Shaping an antibody Fv against a DUF488 family protein

How does an antibody grip a surface crowded with positive charge? This site on a DUF488 family protein, built mostly from loops and helices, mixes arginines with exposed leucine and tryptophan, so a binder must accommodate charged and oily groups side by side.

Target sequence: MGAAAKVQVRRAYEAPATTDGTRVLVDRLWPRGLARAEASLDEWCKQVAPSTELRTWYAHDPERFEEFGRRYRQELAQPERAEALAHLRELARSATLTLLTATRQPEISEAQVLAELLRD

Starting Fv: VH: QVQLQQWGAGLLKPSETLSLTCAVYGGSVSRYDYSWIRQPPGKGLEWIGEILYSGYTNYNPSLKSRVTMSVDTSKNQFSLKVSSVTAADTAVYFCARFREYVNYWDVWGKGTTVTVSS VL: QSVLTQPPSASGTPGQRVSISCSGSSSNIGAVFVWWYQQLPGTAPKLLIFEENPRPSGVPDRFSGSKSGTSASLAISGLRSEDEADYYCAAWDLVTVSTVFGTGTKVTVL

The two are predicted to dock like this:
Amino acid sequence: MGAAAKVQVRRAYEAPATTDGTRVLVDRLWPRGLARAEASLDEWCKQVAPSTELRTWYAHDPERFEEFGRRYRQELAQPERAEALAHLRELARSATLTLLTATRQPEISEAQVLAELLRD
Amino acid sequence: QVQLQQWGAGLLKPSETLSLTCAVYGGSVSRYDYSWIRQPPGKGLEWIGEILYSGYTNYNPSLKSRVTMSVDTSKNQFSLKVSSVTAADTAVYFCARFREYVNYWDVWGKGTTVTVSS
Amino acid sequence: QSVLTQPPSASGTPGQRVSISCSGSSSNIGAVFVWWYQQLPGTAPKLLIFEENPRPSGVPDRFSGSKSGTSASLAISGLRSEDEADYYCAAWDLVTVSTVFGTGTKVTVL
Repeated sequence: MGAAAKVQVRRAYEAPATTDGTRVLVDRLWPRGLARAEASLDEWCKQVAPSTELRTWYAHDPERFEEFGRRYRQELAQPERAEALAHLRELARSATLTLLTATRQPEISEAQVLAELLRD
Repeated sequence: QVQLQQWGAGLLKPSETLSLTCAVYGGSVSRYDYSWIRQPPGKGLEWIGEILYSGYTNYNPSLKSRVTMSVDTSKNQFSLKVSSVTAADTAVYFCARFREYVNYWDVWGKGTTVTVSS
Repeated sequence: QSVLTQPPSASGTPGQRVSISCSGSSSNIGAVFVWWYQQLPGTAPKLLIFEENPRPSGVPDRFSGSKSGTSASLAISGLRSEDEADYYCAAWDLVTVSTVFGTGTKVTVL
């Protein structure tokens, strides 16, 4: 017995919707071209983002996404990232959680990996 | 292996329109973001603006009223126009590829010197 | 309009440590990361430091970056003659929605 957490992924450049609930940016780097005032963020959770080394290796190559997901899940077990992930789970319990990313293909982003983990 | 080759008119008169083109070799223009950066003689770097993969543009506020950038996916090129030039627009102009996910310019053109006569 | 302020020059002899400051504001360095670029004479800039400290492949570990508050610093330890160049900090500004560069520092190796 329990309701599934409502976790969705959207691009940070899309207009905010009232159904977004809690809006959290999960990229390490700020979305270019987006003013802070226009972002309508509740939070910028840089702490959950993949390591610089992993991001550089991945380079957003679709053929690497499955292995990226595996390595990122391993990084999420590290203390700081695990704490950030637990924080995101708590946010998802109270309202819809919208994970925001600047990535042009959100389906192969870190936000997608996080959403899958948070829906478990 | 990805290279940027840039060209355009190097000598302009005041009030003319600066037009520069940058071609992408060894990769697709449609996957990345691009910027133009300029450097007046003996001075520092100035960011002119960017064009994102989506076609979204974002320009330096001090230049915004005179700047237009575009992408031509069929030619694998992107371009810069600066209207109503003055001597203050004399500079070396660089095109550069911006890596969306790691947020730095990883490939630069060699620069094009543009001189606006006085 | 917004710029990051750097000293116009810095110098040292081979083997010395040189530090270059970069001063910004709460809308740029205070909010986001800092990049550092090296520009050798007659060439395009080259990335030295991204996200305030990491180095791309091929950049020697004698280059290091740090940030505190609204200021950042690039250090060159073990100064070499090939380090003679112009150095620029860069940051995104969340208010002007633009990349802002530092004013540039010319490093001279004596």

All structures and binding outcomes here are computed predictions, not measurements. Residues are numbered sequentially along each chain, not by an antibody scheme. Each step mutates the parent sequence, meaning the best design so far.

Step 1. Heavy-chain Tyr101 lies against target Arg55, Tyr58 and His60 and hydrogen-bonds to Glu110, while light-chain Glu51 forms salt bridges with target Arg28 and Arg55. Is binding increased, decreased or unchanged by Tyr101→Phe with Glu51→Gln? Prediction: Greatly decreased. No reliable complex emerges. Losing the hydroxyl, the negative charge or both could be responsible.

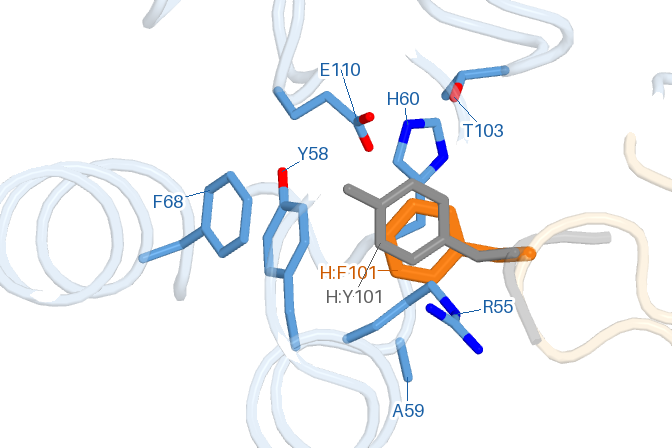
Heavy-chain Tyr101→Phe, with the old side chain gray, the new one orange and target residues, including Arg55, His60 and Glu110, blue. Each close-up shows one of several predicted models, with close polar atoms joined by dashes; the discussion ignores those that don't recur across predictions.

Step 2. Heavy-chain Glu50 forms a salt bridge with target Arg32, and light-chain Phe33 rests on target Arg28 and Leu29. Do Glu50→Tyr and Phe33→Trp make the antibody stick better? Prediction: No, they make binding much worse. The antibody cannot be placed with confidence. A lost charge pair and crowding by larger rings are both plausible causes.

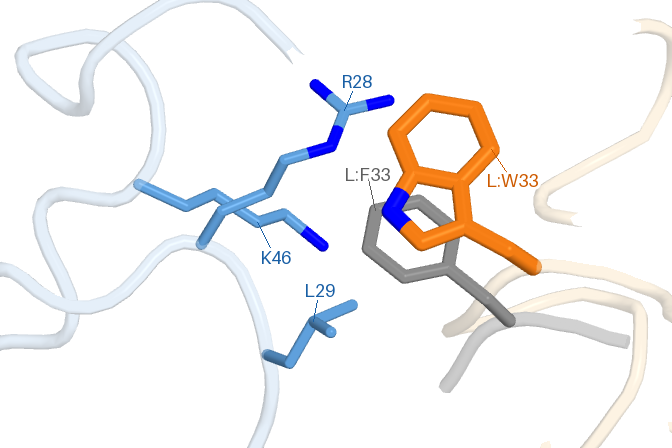
Light-chain Phe33→Trp with target Arg28, Leu29 and Lys46.

Step 3. Light-chain Leu94 nestles against target Trp30 and Arg36, and its backbone hydrogen-bonds to that of Arg36. If only improvements are worth keeping, does Leu94→Glu qualify? Prediction: It doesn't; binding drops sharply. The bound arrangement is uncertain. An acid may look attractive beside an arginine, but this single mutation suggests that nonpolar packing matters more here.

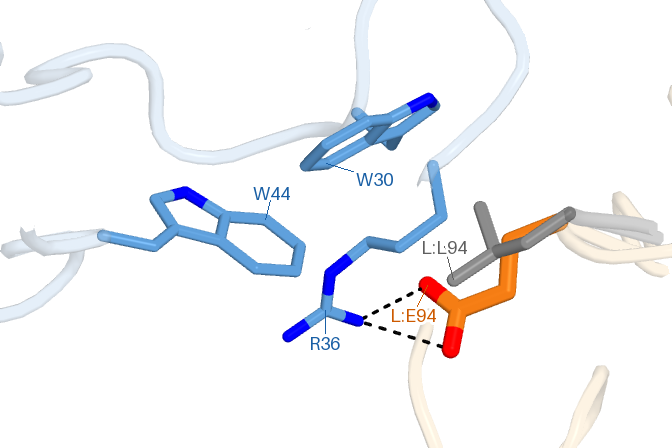
Light-chain Leu94→Glu with target Trp30, Arg36 and Trp44.

Step 4. Recall that heavy-chain Tyr101 covers target Arg55, Tyr58 and His60, and light-chain Glu51 pairs with target Arg28 and Arg55. Would the antibody bind better or worse after Tyr101→Asp and Glu51→Asp? Prediction: Far worse, apparently. There is no trustworthy pose to inspect. Position 101 loses its ring, and the shorter acid at 51 may fall short of its partners, but the two effects cannot be separated.

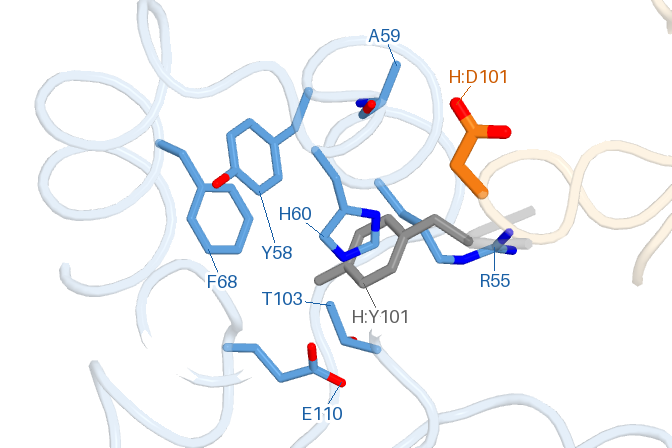
Heavy-chain Tyr101→Asp with target Arg55, Tyr58, His60 and Glu110.

Step 5. Heavy-chain Ser35 has no steady contact with the target. Does Ser35→Arg disrupt association? Prediction: Yes, association is disrupted. The new arginine sits near target Arg32, so repulsion is a likely cause. Elsewhere, heavy-chain Val102 gains contact with target Ala59, while heavy-chain Tyr56 loses its hydrogen bond to the backbone of target Gly33.

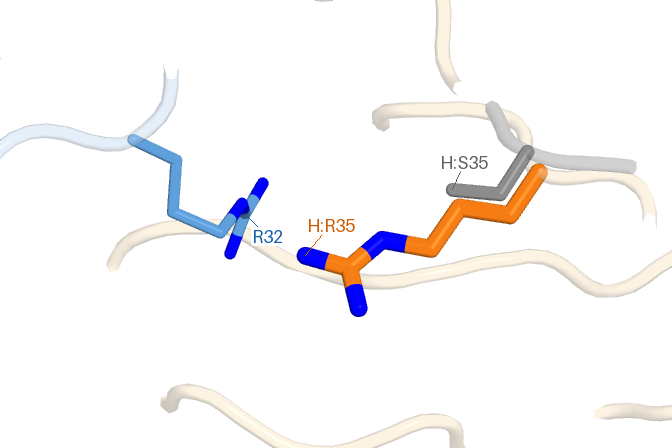
Heavy-chain Ser35→Arg with target Arg32.

Step 6. Light-chain Ala31 grazes target Trp44 and Lys46, while light-chain Leu94 sits against target Trp30 and Arg36. Is Ala31→Leu with Leu94→Asp an upgrade over the parent sequence? Prediction: No, it's a downgrade for binding. No dependable arrangement appears. The result fits the idea that an acid suits position 94 poorly, although the bulkier residue at 31 may contribute.

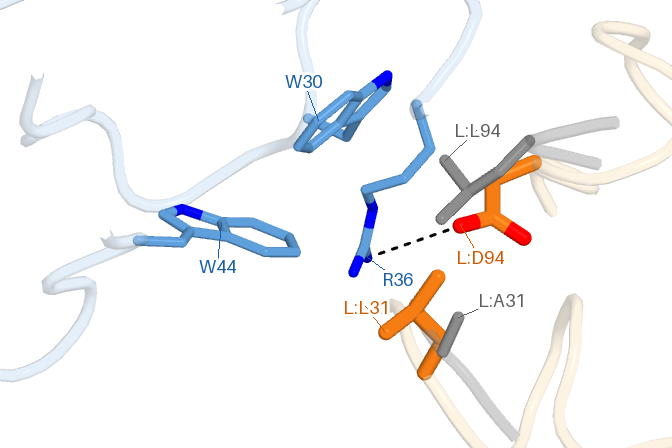
Light-chain Leu94→Asp and Ala31→Leu with target Trp30, Arg36 and Trp44.

Step 7. Heavy-chain Ser30 makes no lasting contact, and heavy-chain Arg31 hydrogen-bonds through its backbone to target Arg104. Do Ser30→Trp and Arg31→Tyr leave binding increased, decreased or unchanged? Prediction: Decreased. The new tryptophan finds no steady partner, and the tyrosine keeps the backbone bond. These contacts do not explain the decline.

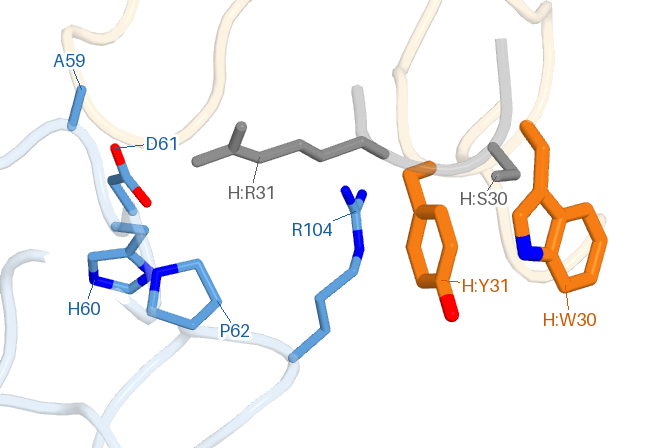
Heavy-chain Arg31→Tyr and Ser30→Trp with target His60, Asp61, Pro62 and Arg104.

Step 8. Heavy-chain Arg31 has that backbone bond to target Arg104, and heavy-chain Leu52 just brushes target Arg32. Do Arg31→Thr and Leu52→Ile help the antibody stick? Prediction: No, binding stays roughly where it is. Thr31 only skims target Arg104, and Ile52 lightly touches target Arg32 and Arg104. Heavy-chain Tyr101 gains a hydrogen bond to target His60 as heavy-chain Tyr56 loses its bond to target Gly33, so gains and losses may cancel. The starting Fv remains the parent sequence.

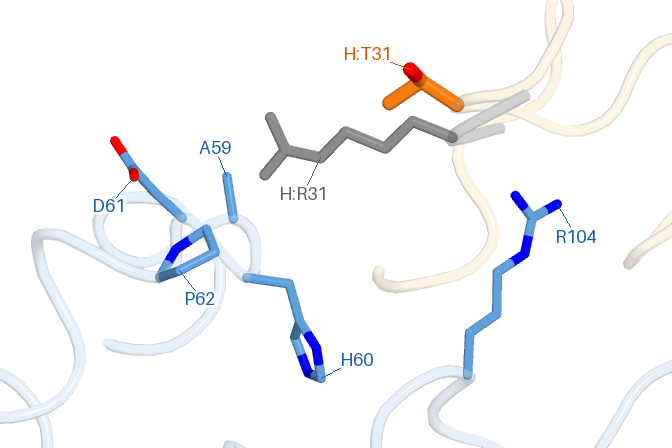
Heavy-chain Arg31→Thr with target His60, Asp61, Pro62 and Arg104.

Step 9. Consider heavy-chain Arg31 alone, with its backbone link to target Arg104. Does Arg31→Gly qualify as an improvement? Prediction: It qualifies; binding goes up. Glycine preserves the link. Heavy-chain Tyr53 gains a hydrogen bond to target Arg11, and heavy-chain Tyr101 now meets target Thr103 and bonds to the Arg104 backbone, although heavy-chain Tyr56 loses its bond to target Gly33.

Shedding a bulky, positive side chain may let neighboring loops settle closer. Tyrosine and threonine also remove the charge, but both are larger than glycine and each comes with a second mutation. Gly31 joins the parent sequence.

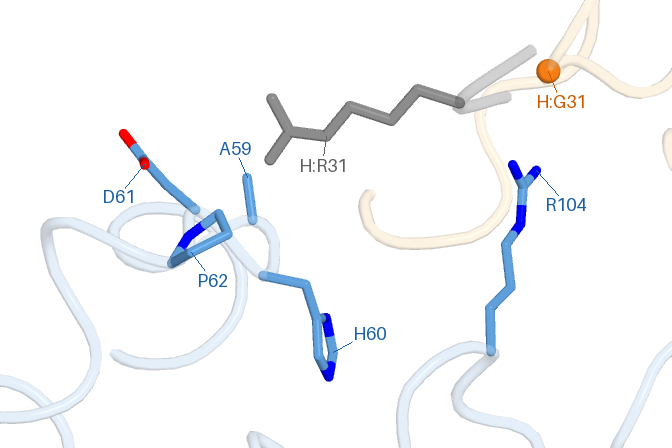
Heavy-chain Arg31→Gly with target His60, Asp61, Pro62 and Arg104.

Step 10. In this parent sequence, light-chain Pro54 makes only glancing contact with target Thr52. Does Pro54→His disrupt association? Prediction: No, association is promoted. Histidine presses against target Thr52 and hydrogen-bonds to Glu53, which proline's side chain cannot do. That seems to outweigh the losses: light-chain Glu51 gives up target Arg28 and Leu29, and light-chain Trp92 leaves target Gly33. His54 is carried forward.

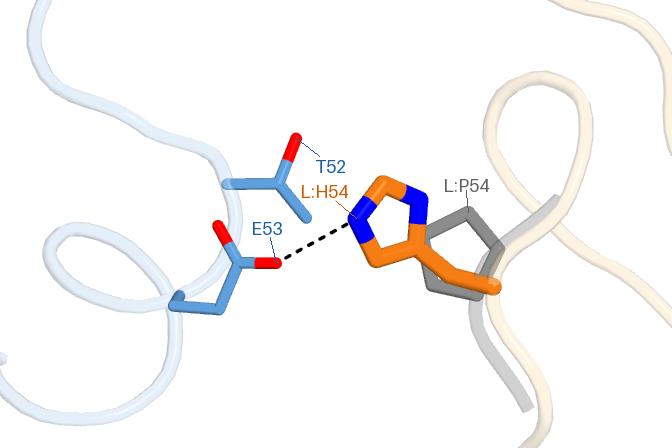
Light-chain Pro54→His with target Thr52 and Glu53.

Step 11. Light-chain Trp92 leans on target Arg32, and light-chain Leu94 on target Trp30 and Arg36. Is Trp92→Leu with Leu94→Ile an upgrade? Prediction: Yes, it's an upgrade for binding. Leu92 contacts target Trp30 instead of Arg32, while Ile94 retains both packing partners and the backbone bond to target Arg36. Two aliphatic side chains may fit around that tryptophan better, though neither earns the credit alone. Both enter the parent sequence.

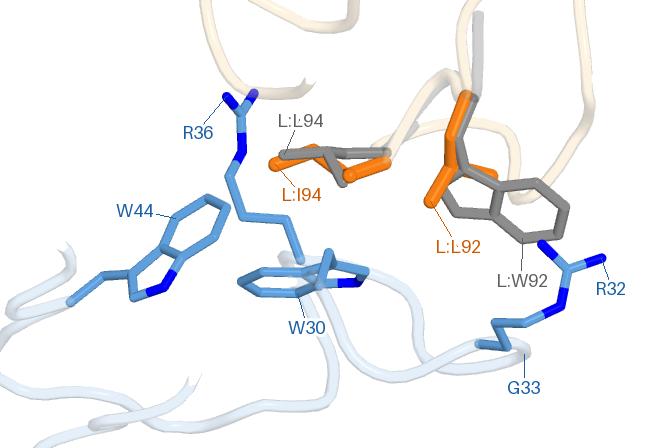
Light-chain Leu94→Ile and Trp92→Leu with target Trp30, Arg32 and Arg36.

Step 12. Heavy-chain Phe98 rests on target Arg32. Heavy-chain Tyr101 touches target Ala59, His60 and Thr103, with hydrogen bonds to Arg55 and Arg104. Would binding be better or worse after Phe98→Arg and Tyr101→Asp? Prediction: Neither, it should be similar. Arg98 still lies against target Arg32 despite their like charges. Asp101 keeps its backbone bond to target Arg55 and hydrogen-bonds to His60. Among other shifts, heavy-chain Asp33 moves its salt bridge from target Arg32 to Arg104.

Rearrangement may absorb the cost of losing both rings. The result also hints that shortening light-chain Glu51 matters in step 4, though the surrounding sequence differs. Neither mutation is kept.

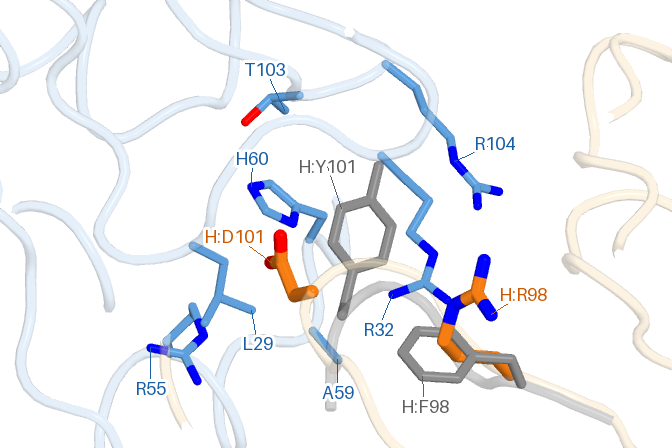
Heavy-chain Tyr101→Asp and Phe98→Arg with target Arg32, Arg55, His60 and Arg104.

Step 13. Heavy-chain Phe98 contacts target Arg32, while light-chain His54 touches target Thr52 and Glu53, hydrogen-bonding to the latter. Is binding increased, decreased or unchanged by Phe98→Arg with His54→Tyr? Prediction: Essentially unchanged. Tyrosine reproduces histidine's contacts, suggesting that either polar ring can serve. Arg98 again lies against target Arg32, and heavy-chain Asp33 again switches to target Arg104. Heavy-chain Tyr101 loses its packing with target His60 and Thr103, perhaps offset by a new hydrogen bond from heavy-chain Glu100 to that histidine. The parent sequence stands.

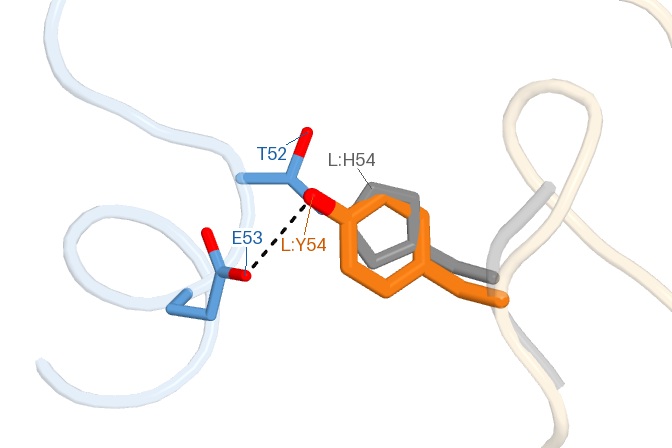
Light-chain His54→Tyr with target Thr52 and Glu53.

Step 14. Light-chain Glu52 scarcely reaches target Arg28. Does Glu52→Asn earn a place by improving binding? Prediction: It doesn't; binding is about flat. Asparagine makes no steady contact, and heavy-chain Asp33 loses its salt bridge to target Arg32. The acid at 52 probably lies too far out to contribute much. The mutation is not retained.

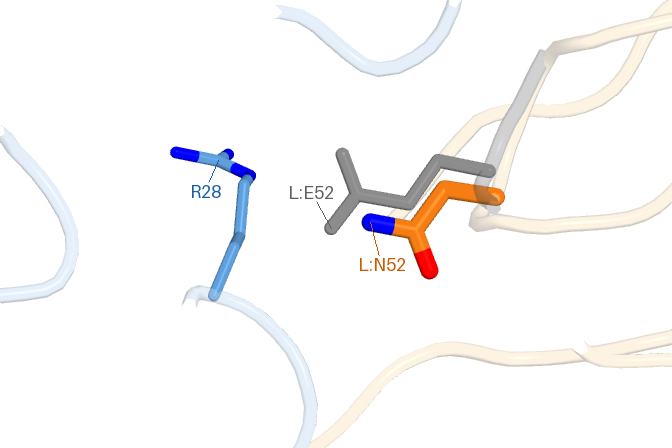
Light-chain Glu52→Asn with target Arg28.

The best design overall comes from step 11 and carries heavy-chain Arg31→Gly with light-chain Pro54→His, Trp92→Leu and Leu94→Ile. It is predicted to bind far better than the starting Fv, and its interface is modelled with confidence.

Final Fv: VH: QVQLQQWGAGLLKPSETLSLTCAVYGGSVSGYDYSWIRQPPGKGLEWIGEILYSGYTNYNPSLKSRVTMSVDTSKNQFSLKVSSVTAADTAVYFCARFREYVNYWDVWGKGTTVTVSS VL: QSVLTQPPSASGTPGQRVSISCSGSSSNIGAVFVWWYQQLPGTAPKLLIFEENHRPSGVPDRFSGSKSGTSASLAISGLRSEDEADYYCAALDIVTVSTVFGTGTKVTVL

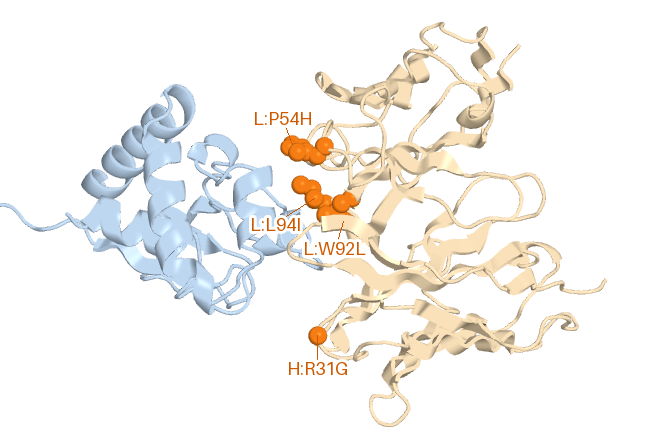
The whole final complex, with the target pale blue, the binder pale orange and the side chains that differ from the start as orange spheres.

What, then, does this target want? The predictions favor acids that reach its arginines: heavy-chain Asp33 and Glu50 at target Arg32, heavy-chain Glu100 at target Arg104, and light-chain Glu51 at target Arg55. They also favor nonpolar packing, with light-chain Leu92 and Ile94 around target Trp30, and light-chain Phe33 on target Arg28 and Leu29.

Glycine is preferred at heavy-chain 31, where the backbone makes the contact, and a hydrogen-bonding ring suits light-chain 54, beside target Glu53. Heavy-chain Phe98 and Tyr101 supply aromatic packing, although replacing them together is tolerated in the improved background.

The predictions argue against an acid at light-chain 94 and arginine at heavy-chain 35. With less certainty, because the evidence comes from paired mutations, they discourage altering light-chain Glu51 or heavy-chain Glu50, or placing large rings at heavy-chain 30 and 31.